The target is an ABM domain-containing protein, possibly a single domain of a longer chain, and the binder is a nanobody (VHH) of 119 residues.

Target sequence: MSEVAVVALIVAKPGAEAKLLEQLEGIVGPTRSEEGALQYDLHRDLQEPRRFIFIERWASEAALAAHARSAHIDAYKRAAADWIESSEIRVASKVA

Starting nanobody: EVQLVESGGGLVQPGGSLTLSCAASGFSVGRFYSAWYRQAPGKKRELVAGIDSDGDTEYMDSVKGRFTISRDNAKNSVYLQMNSLRAEDTAVYYCATLTGDGYFMSSVWGQGTLVTVSS

A model of the two together, with the target as the first chain:
Amino acid sequence: MSEVAVVALIVAKPGAEAKLLEQLEGIVGPTRSEEGALQYDLHRDLQEPRRFIFIERWASEAALAAHARSAHIDAYKRAAADWIESSEIRVASKVA
Amino acid sequence: EVQLVESGGGLVQPGGSLTLSCAASGFSVGRFYSAWYRQAPGKKRELVAGIDSDGDTEYMDSVKGRFTISRDNAKNSVYLQMNSLRAEDTAVYYCATLTGDGYFMSSVWGQGTLVTVSS
């Protein structure tokens, strides 16, 4: 199976930035320990401080699927739901 | 509303065959990874077989050569052909498809279909 790249954008509600960041930081370690997690890096948007960005690489769609159903992601979704204003995810195959 | 519905489970003798079906609605099943999982009583859910958006497949070691995963994009369905069934294949089988909803990638899951392999 082919490697996939992921860009995930998550915008905190006004005033919830620190709470959301704490939750996002908490999933970095467990995610990096997953089989097939090649890159999992959390960033903050330089022009919108409420927006956080994950830049990810996964060894396969199967690895990404296992990540999506992991316990630490399930726990994160429940803990962070009230602090998220919006989110967007793109999954891509490498062209060049 | 997105939904997966499994069917085709039942009681079968050792050495027999079954075909499981997983029909998707509200989304395209061929867009991302789909898989069959199974869970026997008292055991953890385990990956049985998967198929990615390019049609590449994977299988757990104990089912290789006996089970075949396939996808029909026109019918928006995923299938698991199970041959040479054994008692240890007894489990509830679940279909799941990766989607891009919510905060991260998510999976849509069916409710499961029971396969019992017994004399």

The site spans helices and strands. The target's helices supply charged Glu61, Arg69 and Lys77 alongside Leu64, Ala65, Tyr76 and Ala81. Its loop residue Ile84 leads into a strand carrying Glu85, Ser86, Ser87, Ile89 and Val91, and its N-terminal Met1 also takes part. Numbering is sequential along each chain and follows no antibody scheme.

All structures and binding effects here are model predictions, and experiments might show otherwise. Each candidate is made from the current lead, initially the starting nanobody, and compared with it.

## Candidate 1: positions 54, 101 and 103

Asp54→Gln, Asp101→Ile and Tyr103→Phe in the binder: predicted to bind far better than the starting design. In CDR3, Tyr103 rests against target Ile84, whereas Phe103 lies along target Ile84 through Ser87 and makes a backbone hydrogen bond to Ser87. Binder Phe104 also gains contact with target Ala81. Gln54 only grazes the target, and position 101 has no stable contact before or after.

A closer fit along the strand is a plausible cause, though removing two negative charges may also matter, and no single edit can be credited. All three carry forward.

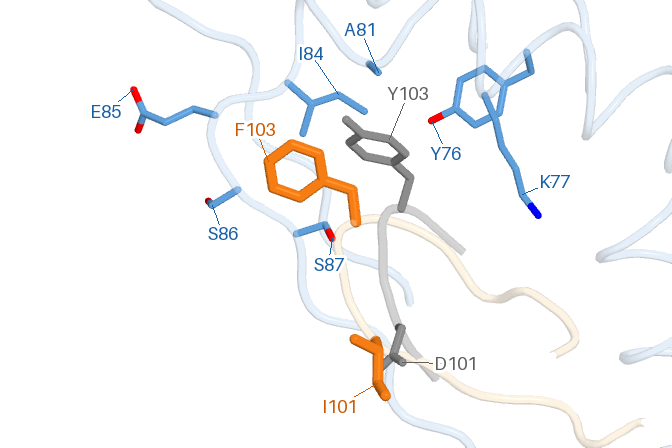
Tyr103→Phe and Asp101→Ile, with old side chains in gray, new ones in orange, and target residues including Ala81, Ile84 and Ser87 in blue. Dashes in these pictures mark polar contacts in a single prediction; the description keeps to bonds found in a majority of the models.

## Candidate 2: position 106

In this binder, Ser106→Thr boosts predicted binding. Both residues hydrogen-bond to target Lys77, while binder Met105 loses contact with target Leu64 and Val91, so the contacts do not explain the gain. Threonine's branched side chain may steady CDR3 while keeping the hydroxyl. The edit joins the current lead.

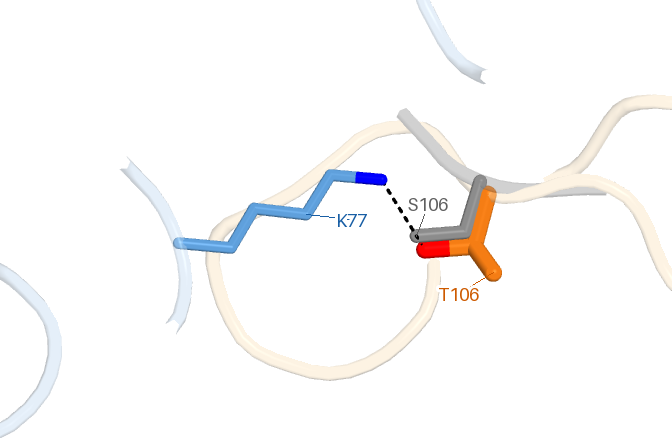
Ser106→Thr with target Lys77.

## Candidate 3: positions 57 and 58

Under Thr57→Phe and Glu58→Phe, modelled binding to the target is far worse. The new CDR2 rings find no new partners: position 57 still skims target Met1, and position 58 still leans on it. Binder Trp109 gains contact with target Arg69, but binder Phe32 leaves target Val91, and the hydrogen bonds from binder Tyr33 and Tyr37 to target Glu61 and Arg69, respectively, disappear. The added bulk seems to shift the nanobody, and neither edit is kept.

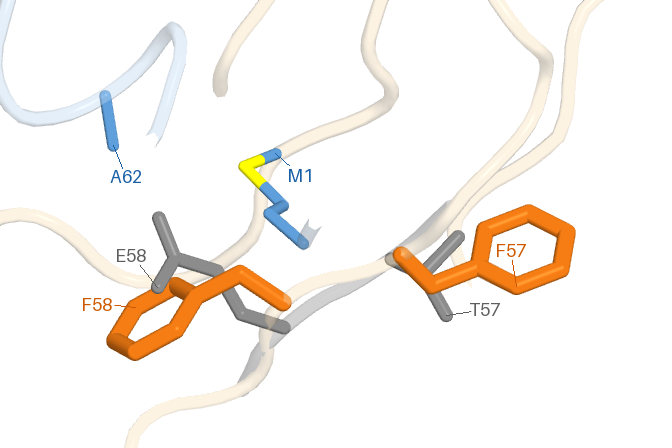
Glu58→Phe and Thr57→Phe with target Met1 and Ala62.

## Candidate 4: position 105

Met105→Tyr — predicted call: far worse. Tyrosine keeps methionine's contact with target Ile89 and its backbone hydrogen bond to target Lys77. It also reaches target Leu64, His67 and Ala68 and hydrogen-bonds to target Glu56.

Elsewhere, however, binder Phe32 and Phe103 lose their packing against target Val91 and Ser87, respectively, and binder Tyr33 loses its backbone bond to target Glu61. The ring apparently fits at its neighbours' expense, so Met105 stays.

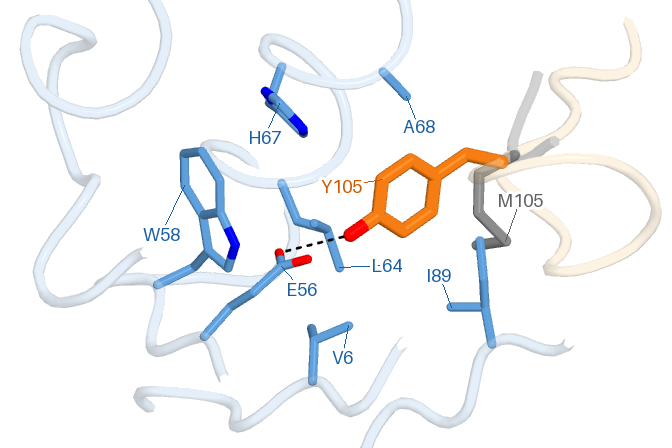
Met105→Tyr with target residues including Glu56, Leu64, His67, Ala68 and Ile89.

## Candidate 5: position 103

Phe103→Gln in the binder: expected to bind much more poorly than the current lead. The backbone hydrogen bond to target Ser87 and the contact with target Ile84 survive, but the packing along target Glu85, Ser86 and Ser87 goes. A flexible polar side chain probably covers this strand less well than a flat ring. Phe103 stays.

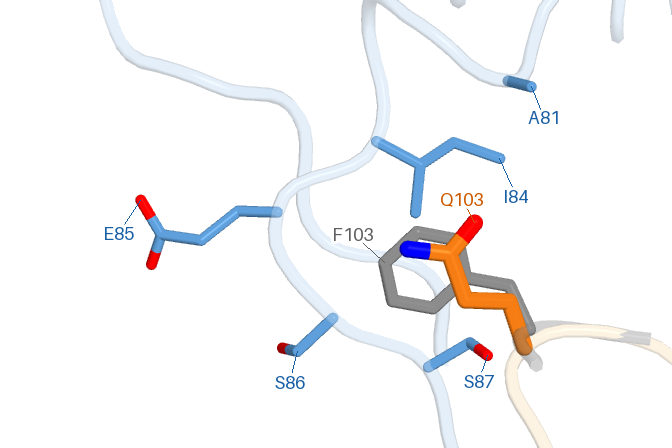
Phe103→Gln with target Ala81 and Ile84 through Ser87.

## Candidate 6: positions 52 and 53

In this binder, Asp52→Asn and Ser53→His sharply reduce predicted binding. In the current lead, Ser53 hydrogen-bonds to target Glu61, and Asp52 sits against target Met1 and Glu61 despite sharing the latter's charge. The candidate cannot be placed reliably on the target, so its contacts are unknown. Histidine may be too large for serine's role, outweighing any relief of charge repulsion. Both edits are dropped.

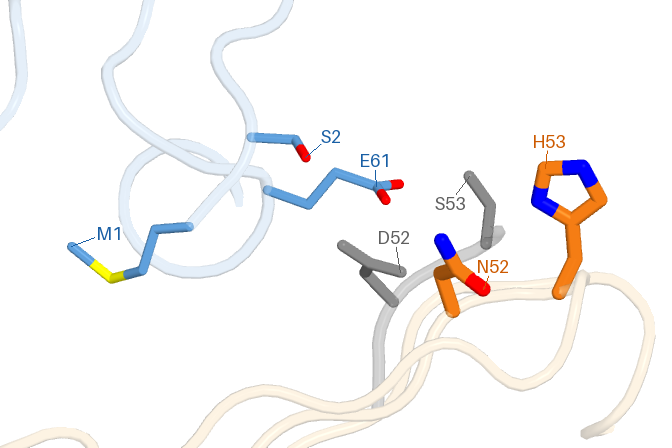
Asp52→Asn and Ser53→His with target Met1, Ser2 and Glu61.

## Candidate 7: positions 105 and 107

Under Met105→Leu and Ser107→Glu, computed binding to the target is better. Leucine preserves the contact with target Ile89 and the backbone bond to target Lys77. Where Ser107 hardly reaches target Ala65 and Arg69, Glu107 packs against both and forms a salt bridge with the arginine. That charge pair is the likeliest explanation, although the edits are not tested separately. Both carry forward.

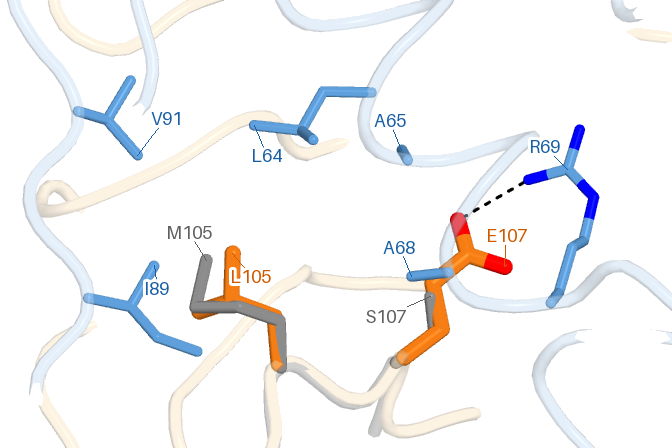
Met105→Leu and Ser107→Glu with target residues including Ala65, Arg69 and Ile89.

## Candidate 8: positions 56 and 107

Asp56→Arg with Glu107→Asp — predicted call: far worse. The shorter Asp107 keeps the salt bridge to target Arg69 but no longer packs against it or target Ala65. Position 56 trades target Met1 for packing and a hydrogen bond with target Ser2. Binder Tyr33 loses target Met1 and its backbone bond to target Glu61, and binder Phe32 leaves target Val91. Either edit could be responsible, and neither is kept.

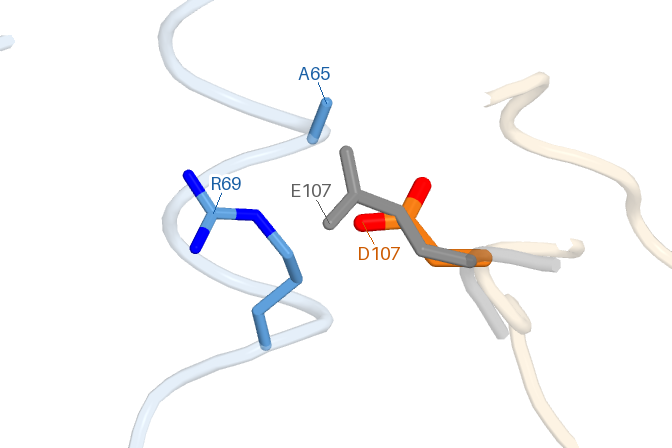
Glu107→Asp with target Ala65 and Arg69.

## Candidate 9: positions 54 and 105

Gln54→Asn and Leu105→Trp in the binder: predicted to bind far more weakly than the current lead. Position 54 remains marginal. Trp105 adds contact with target Leu64 and Val91 but gives up the backbone bond to target Lys77. Binder Phe32 and Leu98 change partners, leaving target Val91 and Leu64, respectively, which suggests that the large ring displaces them. The current lead stands.

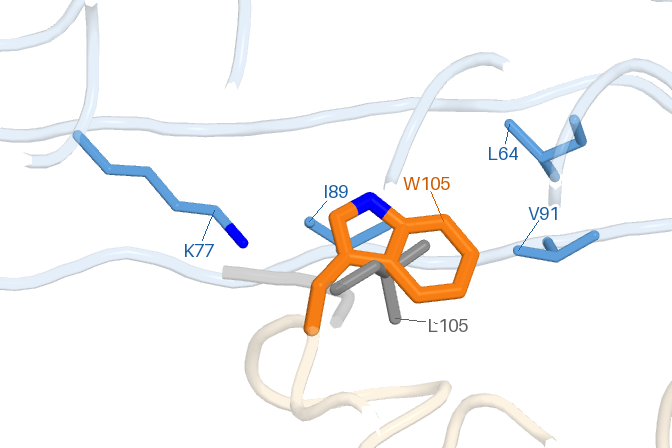
Leu105→Trp with target Leu64, Lys77, Ile89 and Val91.

## Candidate 10: positions 53 and 104

In this binder, Ser53→Val and Phe104→Val greatly reduce modelled binding. Val53 has no hydroxyl and loses serine's hydrogen bonding to target Glu61. Phe104 nestles among target Tyr76, Lys77, Ala81 and Ile84, of which the smaller valine reaches only Lys77. A polar anchor and a hydrophobic one seem to weaken together, so their shares are unclear. Both edits are dropped.

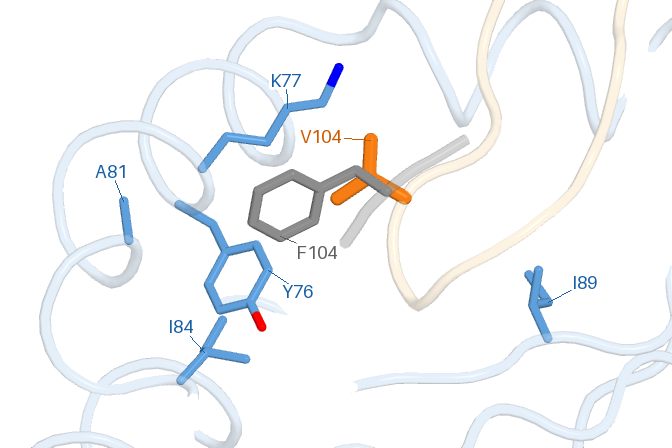
Phe104→Val with target Tyr76, Lys77, Ala81, Ile84 and Ile89.

## Candidate 11: position 105

Under Leu105→Tyr, predicted binding to the target is far worse. Tyrosine again adds target Leu64, His67 and Ala68 to the existing contacts. Again binder Phe32 leaves target Val91 and binder Tyr33 loses its backbone bond to target Glu61, while binder Phe103 slips off target Glu85. Tyrosine alone now loses to both methionine and leucine, supporting the inference that a ring here unsettles the wider interface. Leu105 stays.

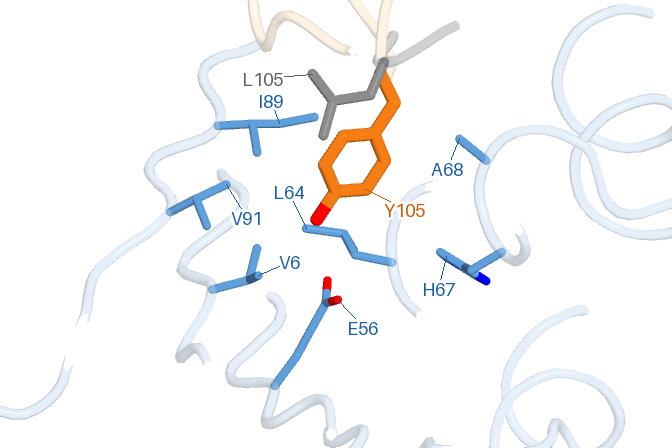
Leu105→Tyr with target residues including Leu64, His67, Ala68 and Ile89.

## Candidate 12: positions 32, 103 and 105

Phe32→Met, Phe103→Asp and Leu105→Tyr — predicted call: far worse. Met32 only brushes target Val91, where phenylalanine packs. Asp103 retains the backbone bond to target Ser87 but none of the ring's packing, and binder Phe104 loses target Ala81. Tyr105 gains contacts, including target Val6 and a hydrogen bond to target Glu56, but is already unfavorable alone. Each edit may contribute, and none is kept.

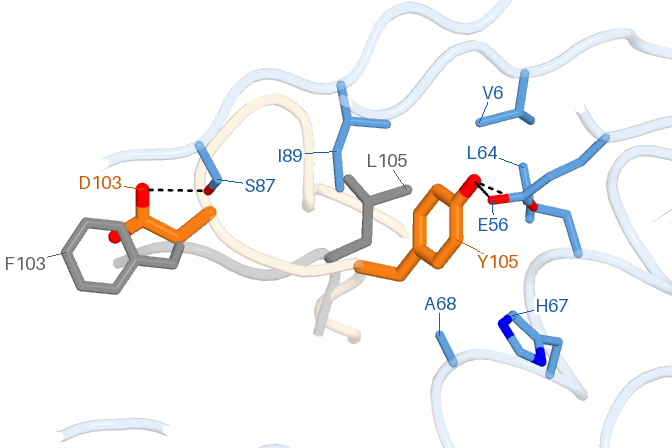
Leu105→Tyr and Phe103→Asp with target residues including Val6, Glu56, Ser87 and Ile89.

## Candidate 13: positions 33, 58 and 106

Tyr33→Arg, Glu58→Arg and Thr106→Val in the binder: expected to bind much more poorly than the current lead. Arg33 keeps target Glu61 and Ala62 but loses target Met1 and Ala65, with no salt bridge in return. Position 58 still contacts target Met1. Val106, similar to threonine in shape but lacking its hydroxyl, loses the hydrogen bond to target Lys77, and binder Leu105 leaves target Ile89. The missing ring and hydroxyl may both matter. The current lead stands.

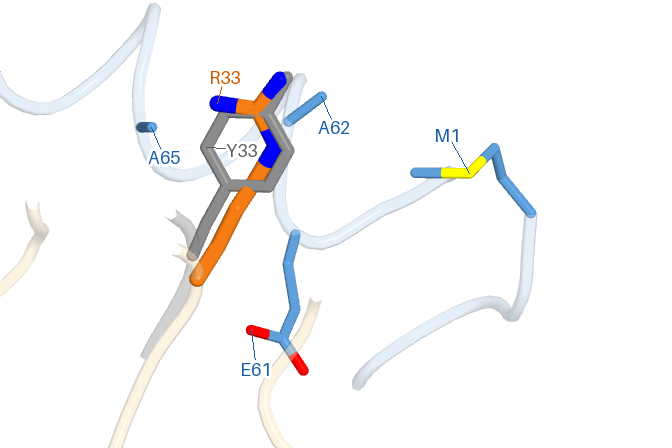
Tyr33→Arg with target Met1, Glu61, Ala62 and Ala65.

## Candidate 14: position 32

In this binder, Phe32→Tyr reduces predicted binding. Phe32 in CDR1 rests on target Val91, whereas Tyr32 holds no lasting contact, and binder Tyr33 loses its backbone bond to target Glu61. The added hydroxyl is presumably a poor match for this nonpolar spot. Phe32 stays.

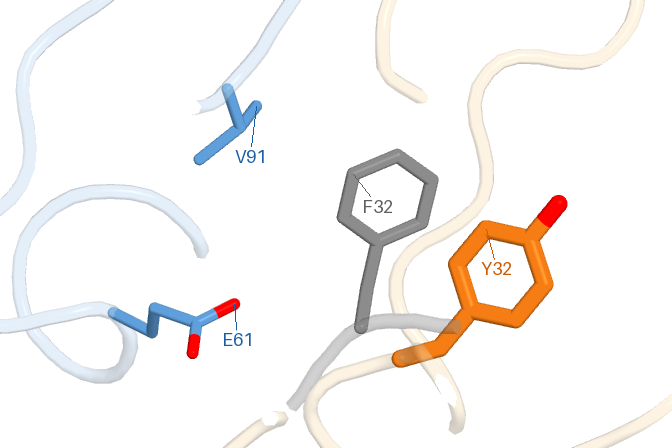
Phe32→Tyr with target Glu61 and Val91.

## Candidate 15: position 103

Under Phe103→Met, computed binding to the target is far worse. Like glutamine, methionine keeps target Ile84 and the backbone bond to target Ser87 but loses the packing along the strand. Binder Phe104 also leaves target Ala81. Since methionine is nonpolar, the ring's shape appears to matter beyond its hydrophobicity. Phe103 stays.

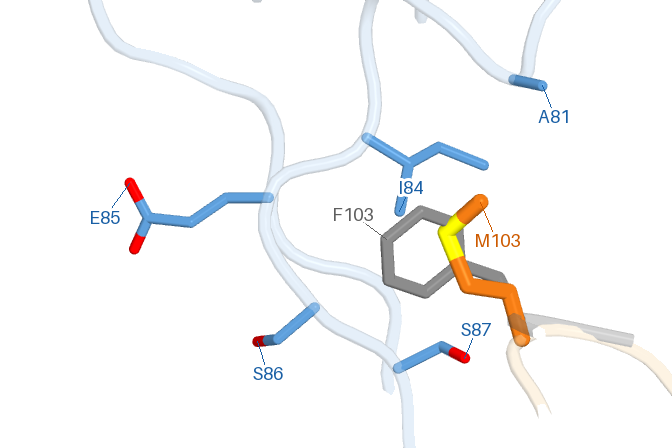
Phe103→Met with target Ala81 and Ile84 through Ser87.

## Candidate 16: positions 51, 52 and 58

Ile51→Val, Asp52→Phe and Glu58→Leu — predicted call: far worse. Phe52 still contacts target Glu61 and removes the like charge beside it, and binder Gln54 gains a hydrogen bond to target Ser93. However, all the edited positions lose touch with target Met1, as do binder Tyr33 and Asp56, and binder Phe32 leaves target Val91. Releasing the target's N-terminus probably outweighs the gains. None of the edits is kept.

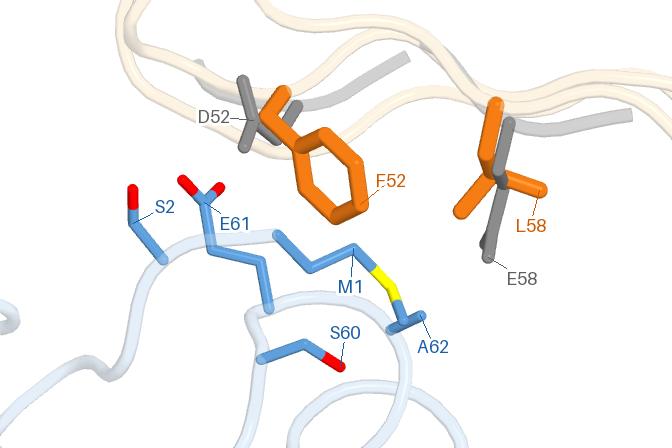
Asp52→Phe and Glu58→Leu with target residues including Met1, Ser2 and Glu61.

## The best design

Candidate 7 is the best overall, with a confidently modelled interface and far better predicted binding than the start. It carries Asp54→Gln, Asp101→Ile, Tyr103→Phe, Met105→Leu, Ser106→Thr and Ser107→Glu.

Final sequence: EVQLVESGGGLVQPGGSLTLSCAASGFSVGRFYSAWYRQAPGKKRELVAGIDSQGDTEYMDSVKGRFTISRDNAKNSVYLQMNSLRAEDTAVYYCATLTGIGFFLTEVWGQGTLVTVSS

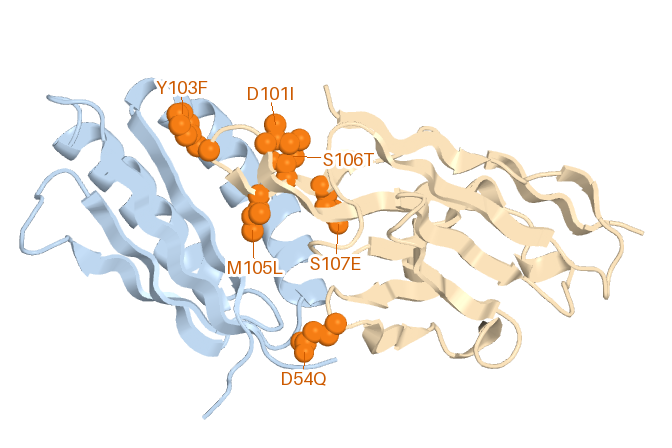
The whole final complex, with the target in pale blue, the binder in pale orange and side chains that differ from the start as orange spheres.

## What this target wants

The predictions favor a CDR3 with nonpolar packing followed by polar contacts. Binder Phe103 covers target Ile84 through Ser87, Phe104 sits by target Tyr76 and Ala81, and a medium-sized nonaromatic residue such as Leu105 meets target Ile89. Binder Thr106 offers a hydroxyl to target Lys77, and Glu107 is long enough to both pack and pair with target Arg69.

In CDR1 and CDR2, they favor binder Phe32 against target Val91, a small hydrogen-bonding Ser53 at target Glu61, and binder Tyr33, Asp52, Asp56 and Glu58 around target Met1. Single edits support the preferences at binder positions 32, 103, 105 and 106, while the others rest on combined edits.

The predictions disfavor large rings at binder position 105, flexible or polar replacements for Phe103, an added hydroxyl at 32, and the combinations that put bulky residues into CDR2. Extra contacts at one position tend not to pay when they cost established packing and hydrogen bonds elsewhere.